# Editing a nanobody against a TonB-dependent receptor plug domain-containing protein

The target is a bacterial TonB-dependent receptor plug domain-containing protein.

Target sequence: MITAEEIQSIQAATAFDAVQRLRPEFLRRGRVNVRDDTQALPVVYVDDVRYGGVDELKGIRASQVISIRYLNGADATTRYGTGHTGGALLVTTSASSTQGVESGPIRD

Starting nanobody: EVQLVESGGGLVQAGGSLRLSCVASGISLINSGNAWYRQPPGNERDWVATIYRSLIGYADSVKGRFTVSRDNAKNTLYLQMNSLEPEDTATYYCWDASNRIWGQGTLVTVSS

The two are predicted to dock like this:
């Protein structure tokens, strides 16, 4: 898992930059015995919403990122279905962190 | 009472256009992630497009032809589909991330 602290320590500009510098293995094709190159790379989810492939990480400002977690192909397939043999990258943003405050007692 | 209702599907000739609507009831789409998926006959559901805050994403097969948008005042998600091809034939579903609910779907048939 990549944390906001790690991202800030390297002054990454985008989520892609952060992954490339901190966890380049997450961008590696798991293409051994895989015939579809797009399925060999992780699928990107932002706050549990499907956003695109790894290139779309370039559109996510690093300053908005709380964490980036990798799911391997088996776990990603269990969670999201077929087409995830390369796994998934789960990007959590500041908006999701704000919703986490609801674990406190203050509600309407 | 929480639901998403798709409309706007139908039969259209190749090269044509359709605009799908997804009206949310009992929930607000503002600040939620919303997506369109489609299920071609006899196949699994495929991701089509996402709108989430400033982030908009498209499947490669629809880039440049489809546009996702949201009208917050009408609590409605849209999918503008241009240059339709027979391969776009599917039941189209909208999805809301905050409530993790699907609509019931609207059928789009594209004929040659």
């Amino acid at each position: 898992m990549i944390t906001a602290e790690e991202i800030q320590s390297i002054q990454a500009a985008t989520a892609f930059d952060a992954v490339q510098r901190l966890r380049p293995e997450f961008l590696r094709r798991g293409r051994v015995n895989v015939r579809d190159d797009t399925q060999a790379l992780p699928v990107v989810y932002v706050d549990d919403v499907r956003y695109g492939g790894v290139d779309e990480l370039k559109g996510i400002r690093a300053s908005q990122v709380i964490s980036i977690r990798y799911l391997n192909g088996a776990d990603a397939t269990t969670r999201y279905g077929t087409g995830h043999t390369g796994g998934a990258l789960l990007v959590t943003t500041s908006a999701s962190s704000t919703q986490g405050v609801e674990s406190g007692p203050i509600r309407d | 009472e929480v639901q998403l209702v798709e409309s706007g599907g139908g039969l259209v000739q190749a090269g044509g256009s359709l605009r799908l609507s997804c009206v949310a009831s009992g929930i607000s789409l503002i600040n939620s992630g919303n997506a369109w998926y489609r299920q071609p006959p006899g196949n699994e559901r495929d991701w089509v497009a996402t709108i989430y805050r400033s982030l908009i994403g498209y499947a490669d097969s629809v880039k440049g032809r489809f546009t996702v948008s949201r009208d917050n005042a009408k609590n409605t998600l849209y999918l503008q589909m241009n240059s339709l091809e027979p391969e776009d034939t599917a039941t189209y579903y909208c999805w809301d991330a905050s409530n993790r609910i699907w609509g019931q779907g609207t059928l789009v048939t594209v004929s040659s």

All structures and binding outcomes here are a model's predictions about the interface, not measurements.

## Round 1: G57T

Gly57, in the binder's CDR2, only grazes target Tyr51. Threonine gives it a branched side chain with a hydroxyl.

Predicted affinity falls, so the starting design remains the incumbent, the best design so far. Thr57 hydrogen-bonds to the backbone of target Tyr51 and rests against Tyr51 and Glu56, but the binder shifts and its Leu55 loses target Val46. The branch may need more room than the site offers.

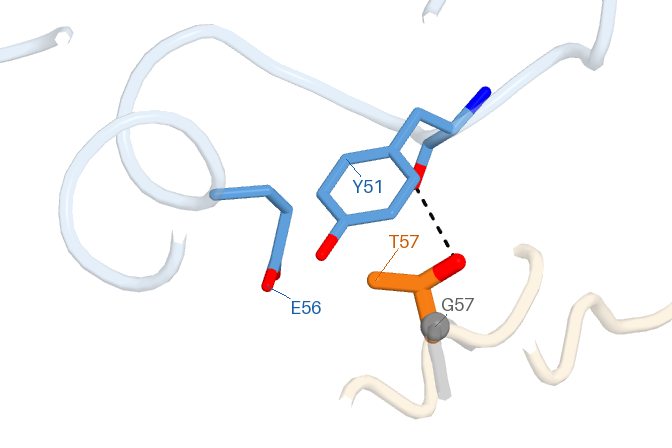
G57T beside target Tyr51 and Glu56, with the old side chain gray, the new one orange and target residues blue. The close-ups each come from a single predicted structure, whose polar contacts are dashed; the text goes by what most predictions agree on, which may be fewer bonds.

## Round 2: Y52L

Binder Tyr52, in CDR2, lies against target Val46 and Asp47 and hydrogen-bonds to the latter. Leucine is hydrophobic, with neither ring nor hydroxyl.

Predicted affinity is about the same, and the incumbent stays. Leu52 keeps only the Val46 contact, which suggests that the tyrosine's hydrogen bond adds little net benefit.

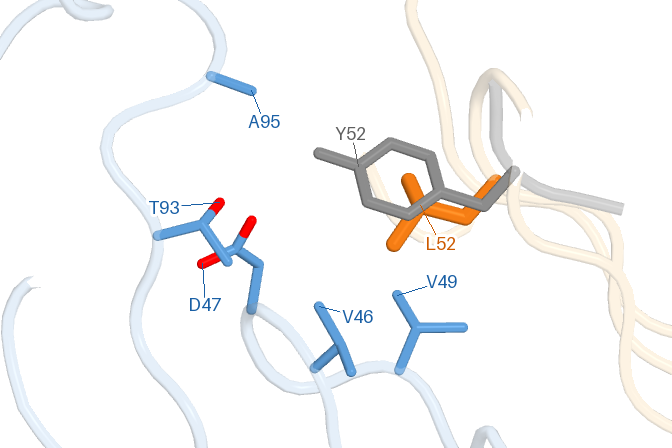
Y52L with target Val46, Asp47 and Val49.

## Round 3: R53I

Arg53 in the binder's CDR2 rests on target Ala95. The edit trades its long, positive side chain for a short, nonpolar one.

This is expected to reduce affinity and is dropped. Ile53 scarcely reaches Ala95, so length probably matters more here than hydrophobicity.

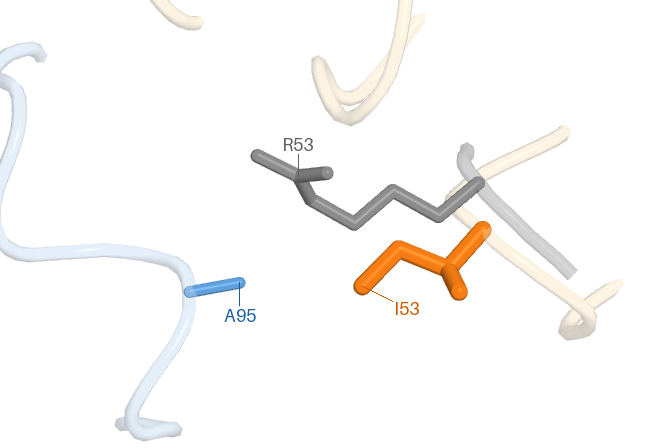
R53I with target Ala95.

## Round 4: Y52M + G57F

Flexible methionine replaces binder Tyr52, which contacts target Val46 and Asp47. Bulky phenylalanine replaces binder Gly57, at the edge of target Tyr51.

Predicted affinity falls sharply, and the incumbent stands. The variant cannot be placed reliably on the target, leaving no contacts to interpret. Crowding at position 57 is plausible, but the two edits cannot be separated.

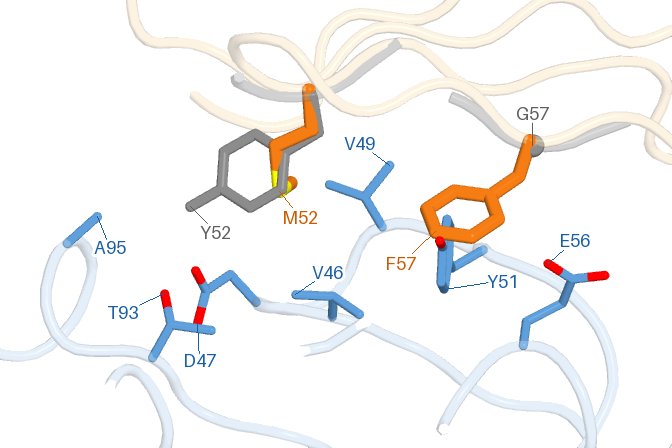
Y52M + G57F with target Val46, Asp47, Tyr51 and Glu56.

## Round 5: N34L

Asn34, in the binder's CDR1, has no lasting contact with the target. Leucine is similar in size but nonpolar.

Predicted affinity rises, and N34L joins the incumbent. Leu34 itself only brushes target Val49, yet binder Tyr52 and Ala97 now settle against that valine, and binder Thr50 against target Arg50. The benefit seems largely indirect: leucine may help its neighbours form a hydrophobic surface around Val49.

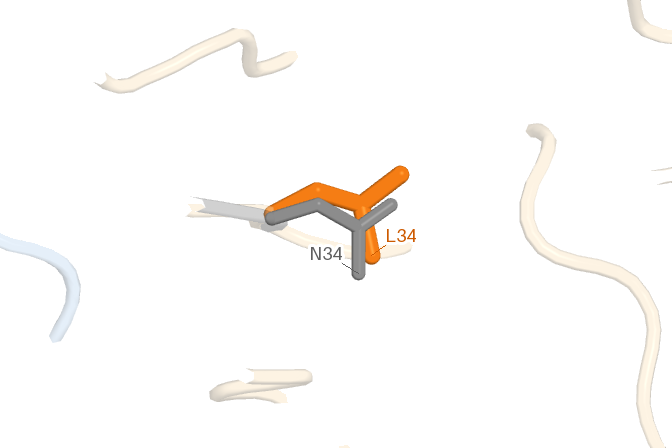
N34L, with no target residue near enough to draw.

## Round 6: Y52K + G57N

Binder Tyr52, now touching target Val46, Asp47 and Val49, becomes lysine. Binder Gly57, in faint contact with target Tyr51, becomes asparagine.

The pair is expected to reduce affinity greatly and is discarded. Lys52 forms a salt bridge with Asp47 but gives up the ring's packing. Asn57 lies against target Tyr51 and Glu56, hydrogen-bonding to Glu56 and to the Tyr51 backbone. Polar groups must shed water to pair up, so these bonds may not repay the lost packing, though either edit could be responsible.

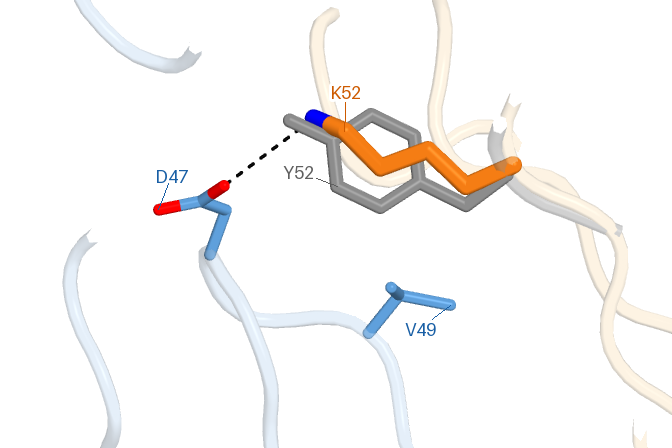
Y52K with target Asp47 and Val49.

## Round 7: T50D

Thr50, in the binder's CDR2, sits against Val49 and Arg50 on a target strand and hydrogen-bonds to the Arg50 backbone. Aspartate brings a negative charge.

Predicted affinity falls steeply, so threonine stays. No dependable binding arrangement emerges. A nearby arginine does not guarantee a salt bridge, and a charge pressed against valine and backbone is probably costly to bury.

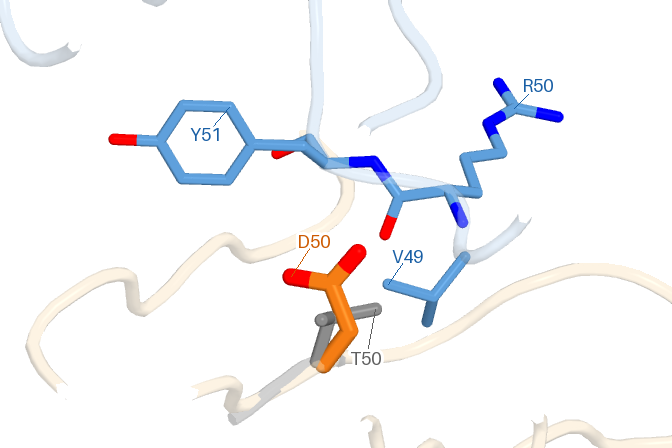
T50D with target Val49, Arg50 and Tyr51.

## Round 8: T50E + Y52S

Glutamate replaces binder Thr50, on target Val49 and Arg50. Small, polar serine replaces binder Tyr52, which covers target Val46, Asp47 and Val49.

A large fall in predicted affinity leaves the incumbent in place. The binder's position is too uncertain to show why. An acid at position 50 may again be unwelcome, and removing the ring could add to the loss.

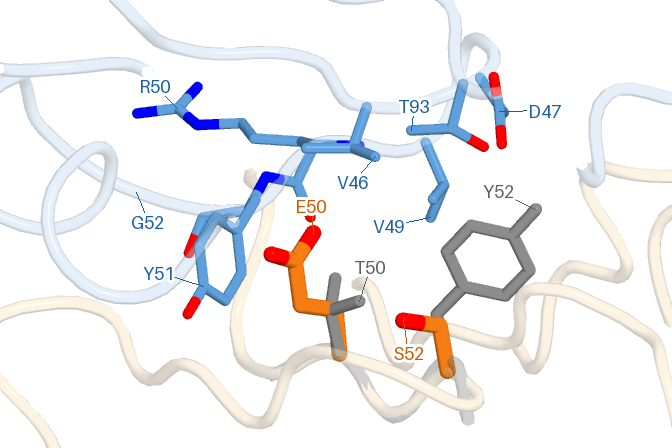
T50E + Y52S with target Val46, Asp47, Val49 and Arg50.

## Round 9: Y52H

Binder Tyr52 spans target Val46, Asp47 and Val49, with a hydrogen bond to Asp47. Histidine offers a smaller, more polar ring.

Predicted affinity holds roughly level, and the edit is not adopted. His52 reproduces both the packing and the hydrogen bond, which likely explains the tie.

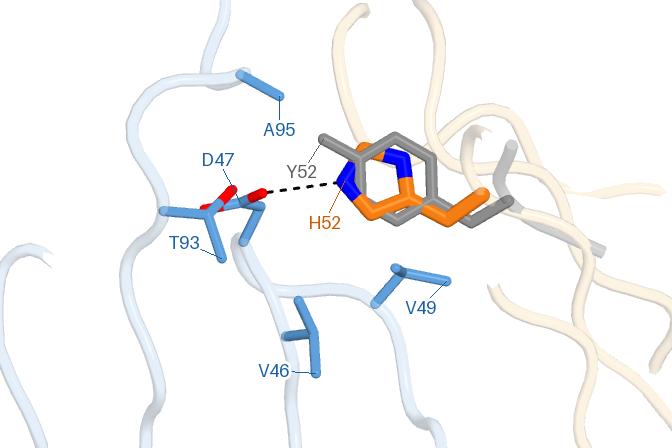
Y52H with target Val46, Asp47 and Val49.

## Round 10: L55V

Leu55, in the binder's CDR2, nestles against target Val46, Tyr51 and Ile60. Valine is one carbon shorter and branches next to the backbone.

The edit is expected to reduce affinity severely, and leucine is retained. The model finds no convincing placement for the variant. Valine may be unable to reach across this hydrophobic patch.

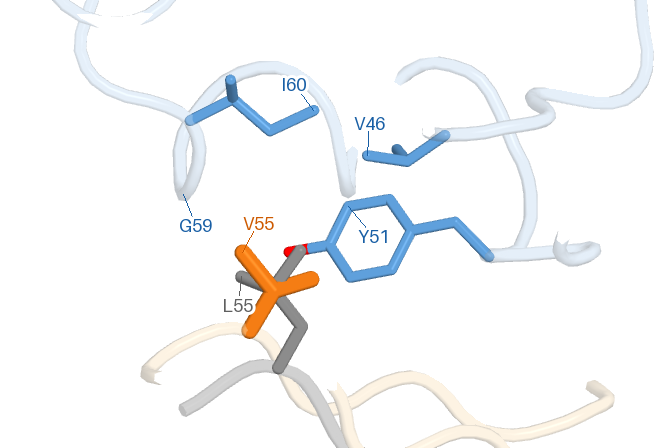
L55V with target Val46, Tyr51 and Ile60.

## Round 11: Y52W + G57I

Both edits add bulk. Tryptophan replaces binder Tyr52 over target Val46, Asp47 and Val49, and isoleucine replaces binder Gly57 beside target Tyr51.

Predicted affinity falls far below the incumbent's, so neither is kept. Without a trustworthy structure, the cause is unclear. Isoleucine branches as threonine does, making position 57 a suspect, but tryptophan may also be too large.

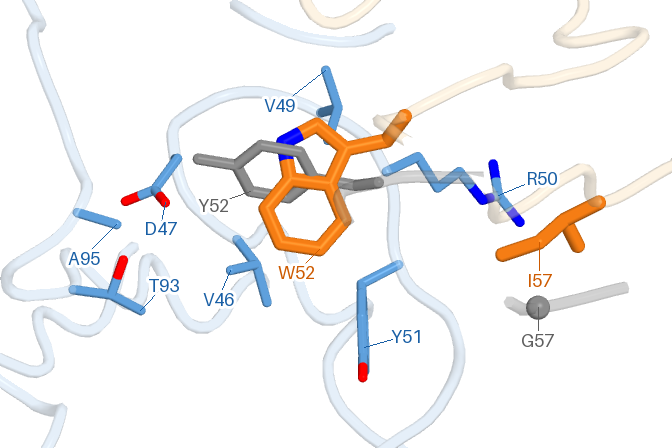
Y52W + G57I with target Val46, Asp47, Val49 and Tyr51.

## Round 12: A35I

Ala35, in the binder's CDR1, makes glancing contact with target Val49. Isoleucine supplies more hydrophobic surface.

Predicted affinity falls heavily, and alanine stays. Ile35 does press against Val49, and binder Arg53 gains a hydrogen bond to the backbone of target Ala95. However, the binder moves and its Thr50 loses Val49. The larger side chain appears to displace existing packing.

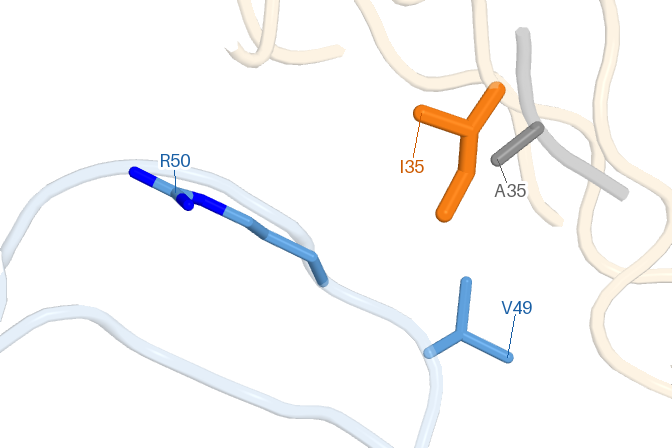
A35I with target Val49 and Arg50.

## Round 13: G57S

Binder Gly57 still only skims target Tyr51. Serine adds a small, unbranched side chain with a hydroxyl.

This is expected to enhance affinity, and the incumbent becomes N34L + G57S. Ser57 leans on Tyr51 and hydrogen-bonds to its backbone. Threonine makes those contacts in round 1 but also shifts the binder. Lacking the extra methyl group, serine apparently gains the bond without that disturbance.

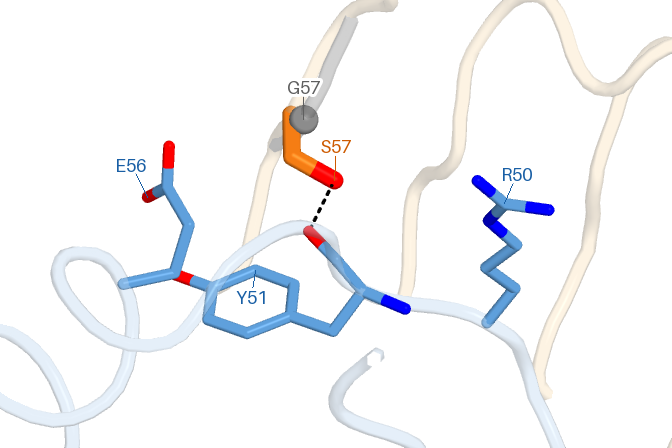
G57S with target Arg50, Tyr51 and Glu56.

## Round 14: G33F + T50D

Gly33, in the binder's CDR1, lightly touches target Val49 and becomes phenylalanine. Binder Thr50, against target Val49 and Arg50, becomes aspartate.

Predicted affinity falls sharply, and both edits are dropped. The model cannot settle on a bound structure. T50D alone does similar damage in round 7, so this round says little about Phe33.

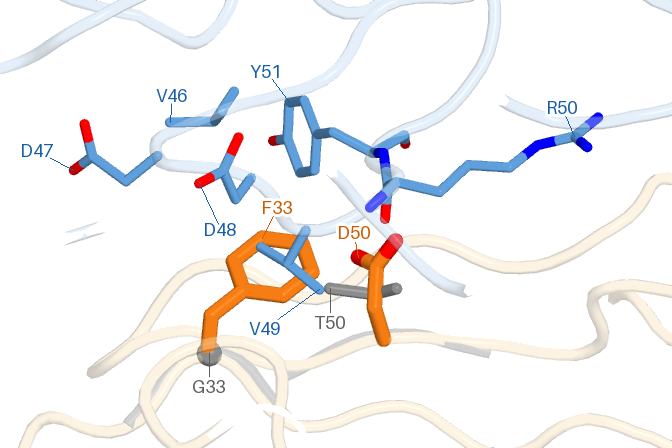
G33F + T50D with target Asp48, Val49 and Arg50.

## Round 15: L55I

Binder Leu55 lies against target Val46 and Tyr51. Isoleucine has the same atoms, with the branch nearer the backbone.

A large reduction in affinity is expected, so the incumbent holds. Ile55 keeps Tyr51 but loses Val46, as does binder Tyr52. Together with L55V, this suggests that the patch needs leucine's shape as well as its hydrophobicity.

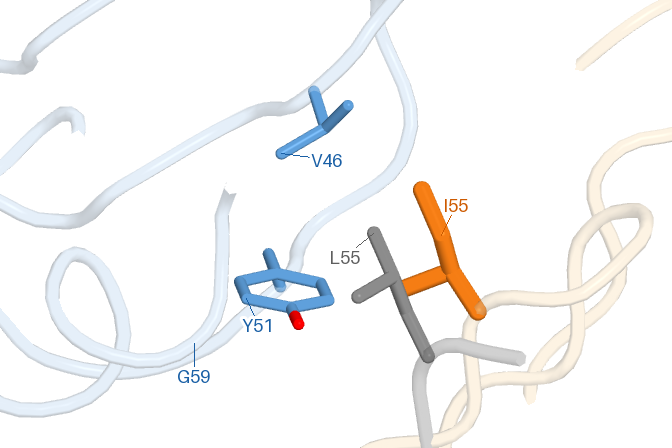
L55I with target Val46, Tyr51 and Gly59.

## Round 16: Y52H + S54D

Histidine replaces binder Tyr52, on target Val46, Asp47 and Val49. Aspartate replaces binder Ser54, a CDR2 residue with no consistent target partner.

Predicted affinity rises, and both edits enter the incumbent. Asp54 forms a salt bridge with target Arg61, while His52 touches Asp47 and Val49 and keeps the hydrogen bond to Asp47. Binder Arg53 gains a salt bridge to Asp47, and binder Trp47 a hydrogen bond to the backbone of target Arg50. Packing is lost between binder Glu44 and target Thr82, and between binder Thr50 and target Arg50.

Since Y52H alone is neutral in round 9, the new charge pairing is a plausible source of the gain. S54D is never tried alone, however, and may depend on the histidine.

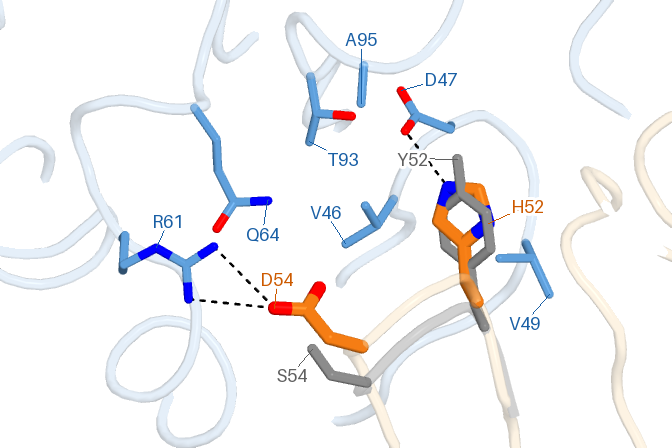
Y52H + S54D with target Asp47, Val49 and Arg61.

## Round 17: L55N

Binder Leu55 now rests on target Tyr51. Asparagine has a similar outline but ends in a polar amide.

Predicted affinity falls, so leucine remains. Asn55 keeps Tyr51 and hydrogen-bonds to target Glu56, and binder Thr50 gains packing. But binder His52 leaves target Asp47 to bond with Tyr51, and binder Trp47 loses its backbone bond to target Arg50. The amide seems to rearrange a favorable network.

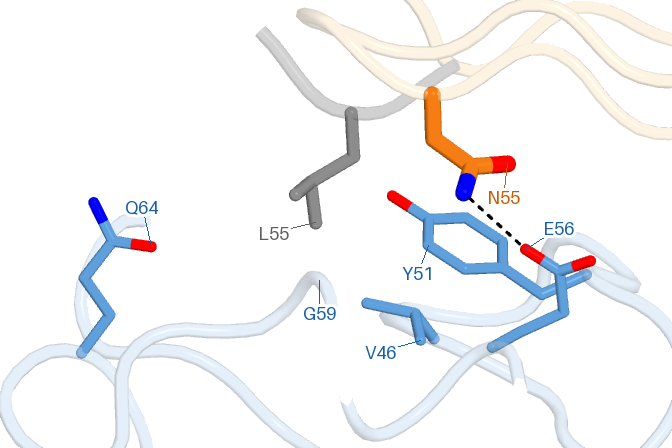
L55N with target Val46, Tyr51 and Glu56.

## Round 18: R53M + R100D

Binder Arg53, which becomes methionine, pairs with target Asp47, hydrogen-bonds to target Thr93 and rests on target Ala95. Arg100 in the binder's CDR3, which becomes aspartate, bonds to the backbone of target Val101.

Together the edits are expected to reduce affinity greatly, and neither is kept. Met53 retains only Ala95, and Asp100 finds no stable partner. The binder shifts, its His52 exchanging target Val49 for Val46. Losing the arginines' polar contacts probably explains the fall, though each edit's share is unknown.

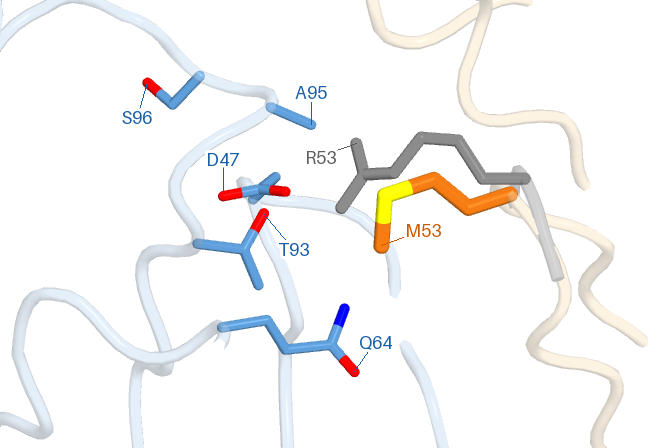
R53M with target Asp47, Thr93 and Ala95.

## Round 19: L55Y + Y58R

Binder Leu55, against target Tyr51, becomes a larger tyrosine. Binder Tyr58, a CDR2 residue just within reach of target Glu56, becomes arginine.

Predicted affinity falls steeply, and the incumbent is unchanged. Tyr55 contacts Tyr51 and hydrogen-bonds to Glu56, while Arg58 makes no lasting contact. The binder shifts, and despite some new contacts, its His52 loses the bond to target Asp47 and its Arg53 slips off target Ala95. That rearrangement may be the cost, and either edit could drive it.

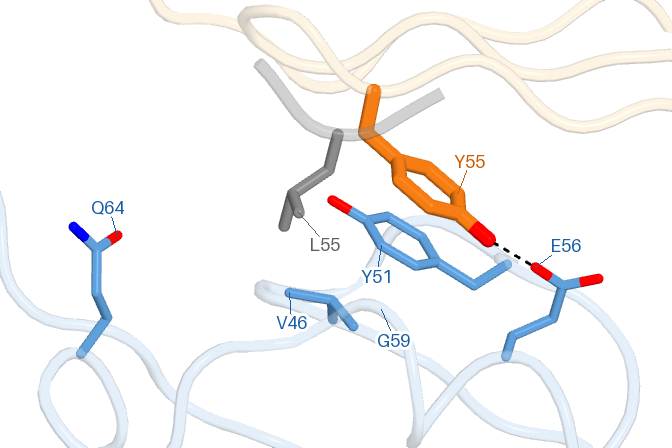
L55Y with target Val46, Tyr51 and Glu56.

## The final design

The best design carries N34L + Y52H + S54D + G57S. Its predicted affinity is far above the starting nanobody's, and its interface is modelled with confidence.

Final sequence: EVQLVESGGGLVQAGGSLRLSCVASGISLINSGLAWYRQPPGNERDWVATIHRDLISYADSVKGRFTVSRDNAKNTLYLQMNSLEPEDTATYYCWDASNRIWGQGTLVTVSS

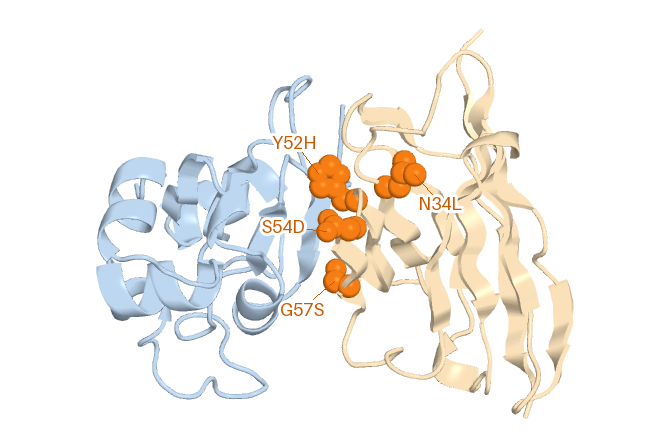
The whole final complex, with the target pale blue, the binder pale orange and side chains that differ from the start as orange spheres.

## What this target wants from a binder

The predictions favor a close fit to the target strand from Val49 to Gly52. Binder Trp47 and Thr50 hydrogen-bond to the backbone of target Arg50, and binder Ser57 to that of target Tyr51. Position 50 does best with its neutral threonine, and position 57 with a small, unbranched hydroxyl side chain.

Nonpolar packing supports these bonds. Binder Thr50, His52 and Ala97 surround target Val49, apparently helped by leucine at binder position 34. Tyrosine, histidine and leucine fare similarly at position 52 in single-edit comparisons, whereas position 55, on target Tyr51, favors leucine over every replacement tried.

Around this core, the predictions favor complementary charges: binder Arg53 with target Asp47, binder Asp54 with target Arg61, and binder Lys63 with target Glu56. Binder Arg100 and Trp102 extend the interface to target Val101 and Pro105.

They argue against an acid at binder position 50, added bulk at 35, side chains larger than serine at 57, and removing the interface arginines. A new contact is worth little in these models if making it displaces the ones already there.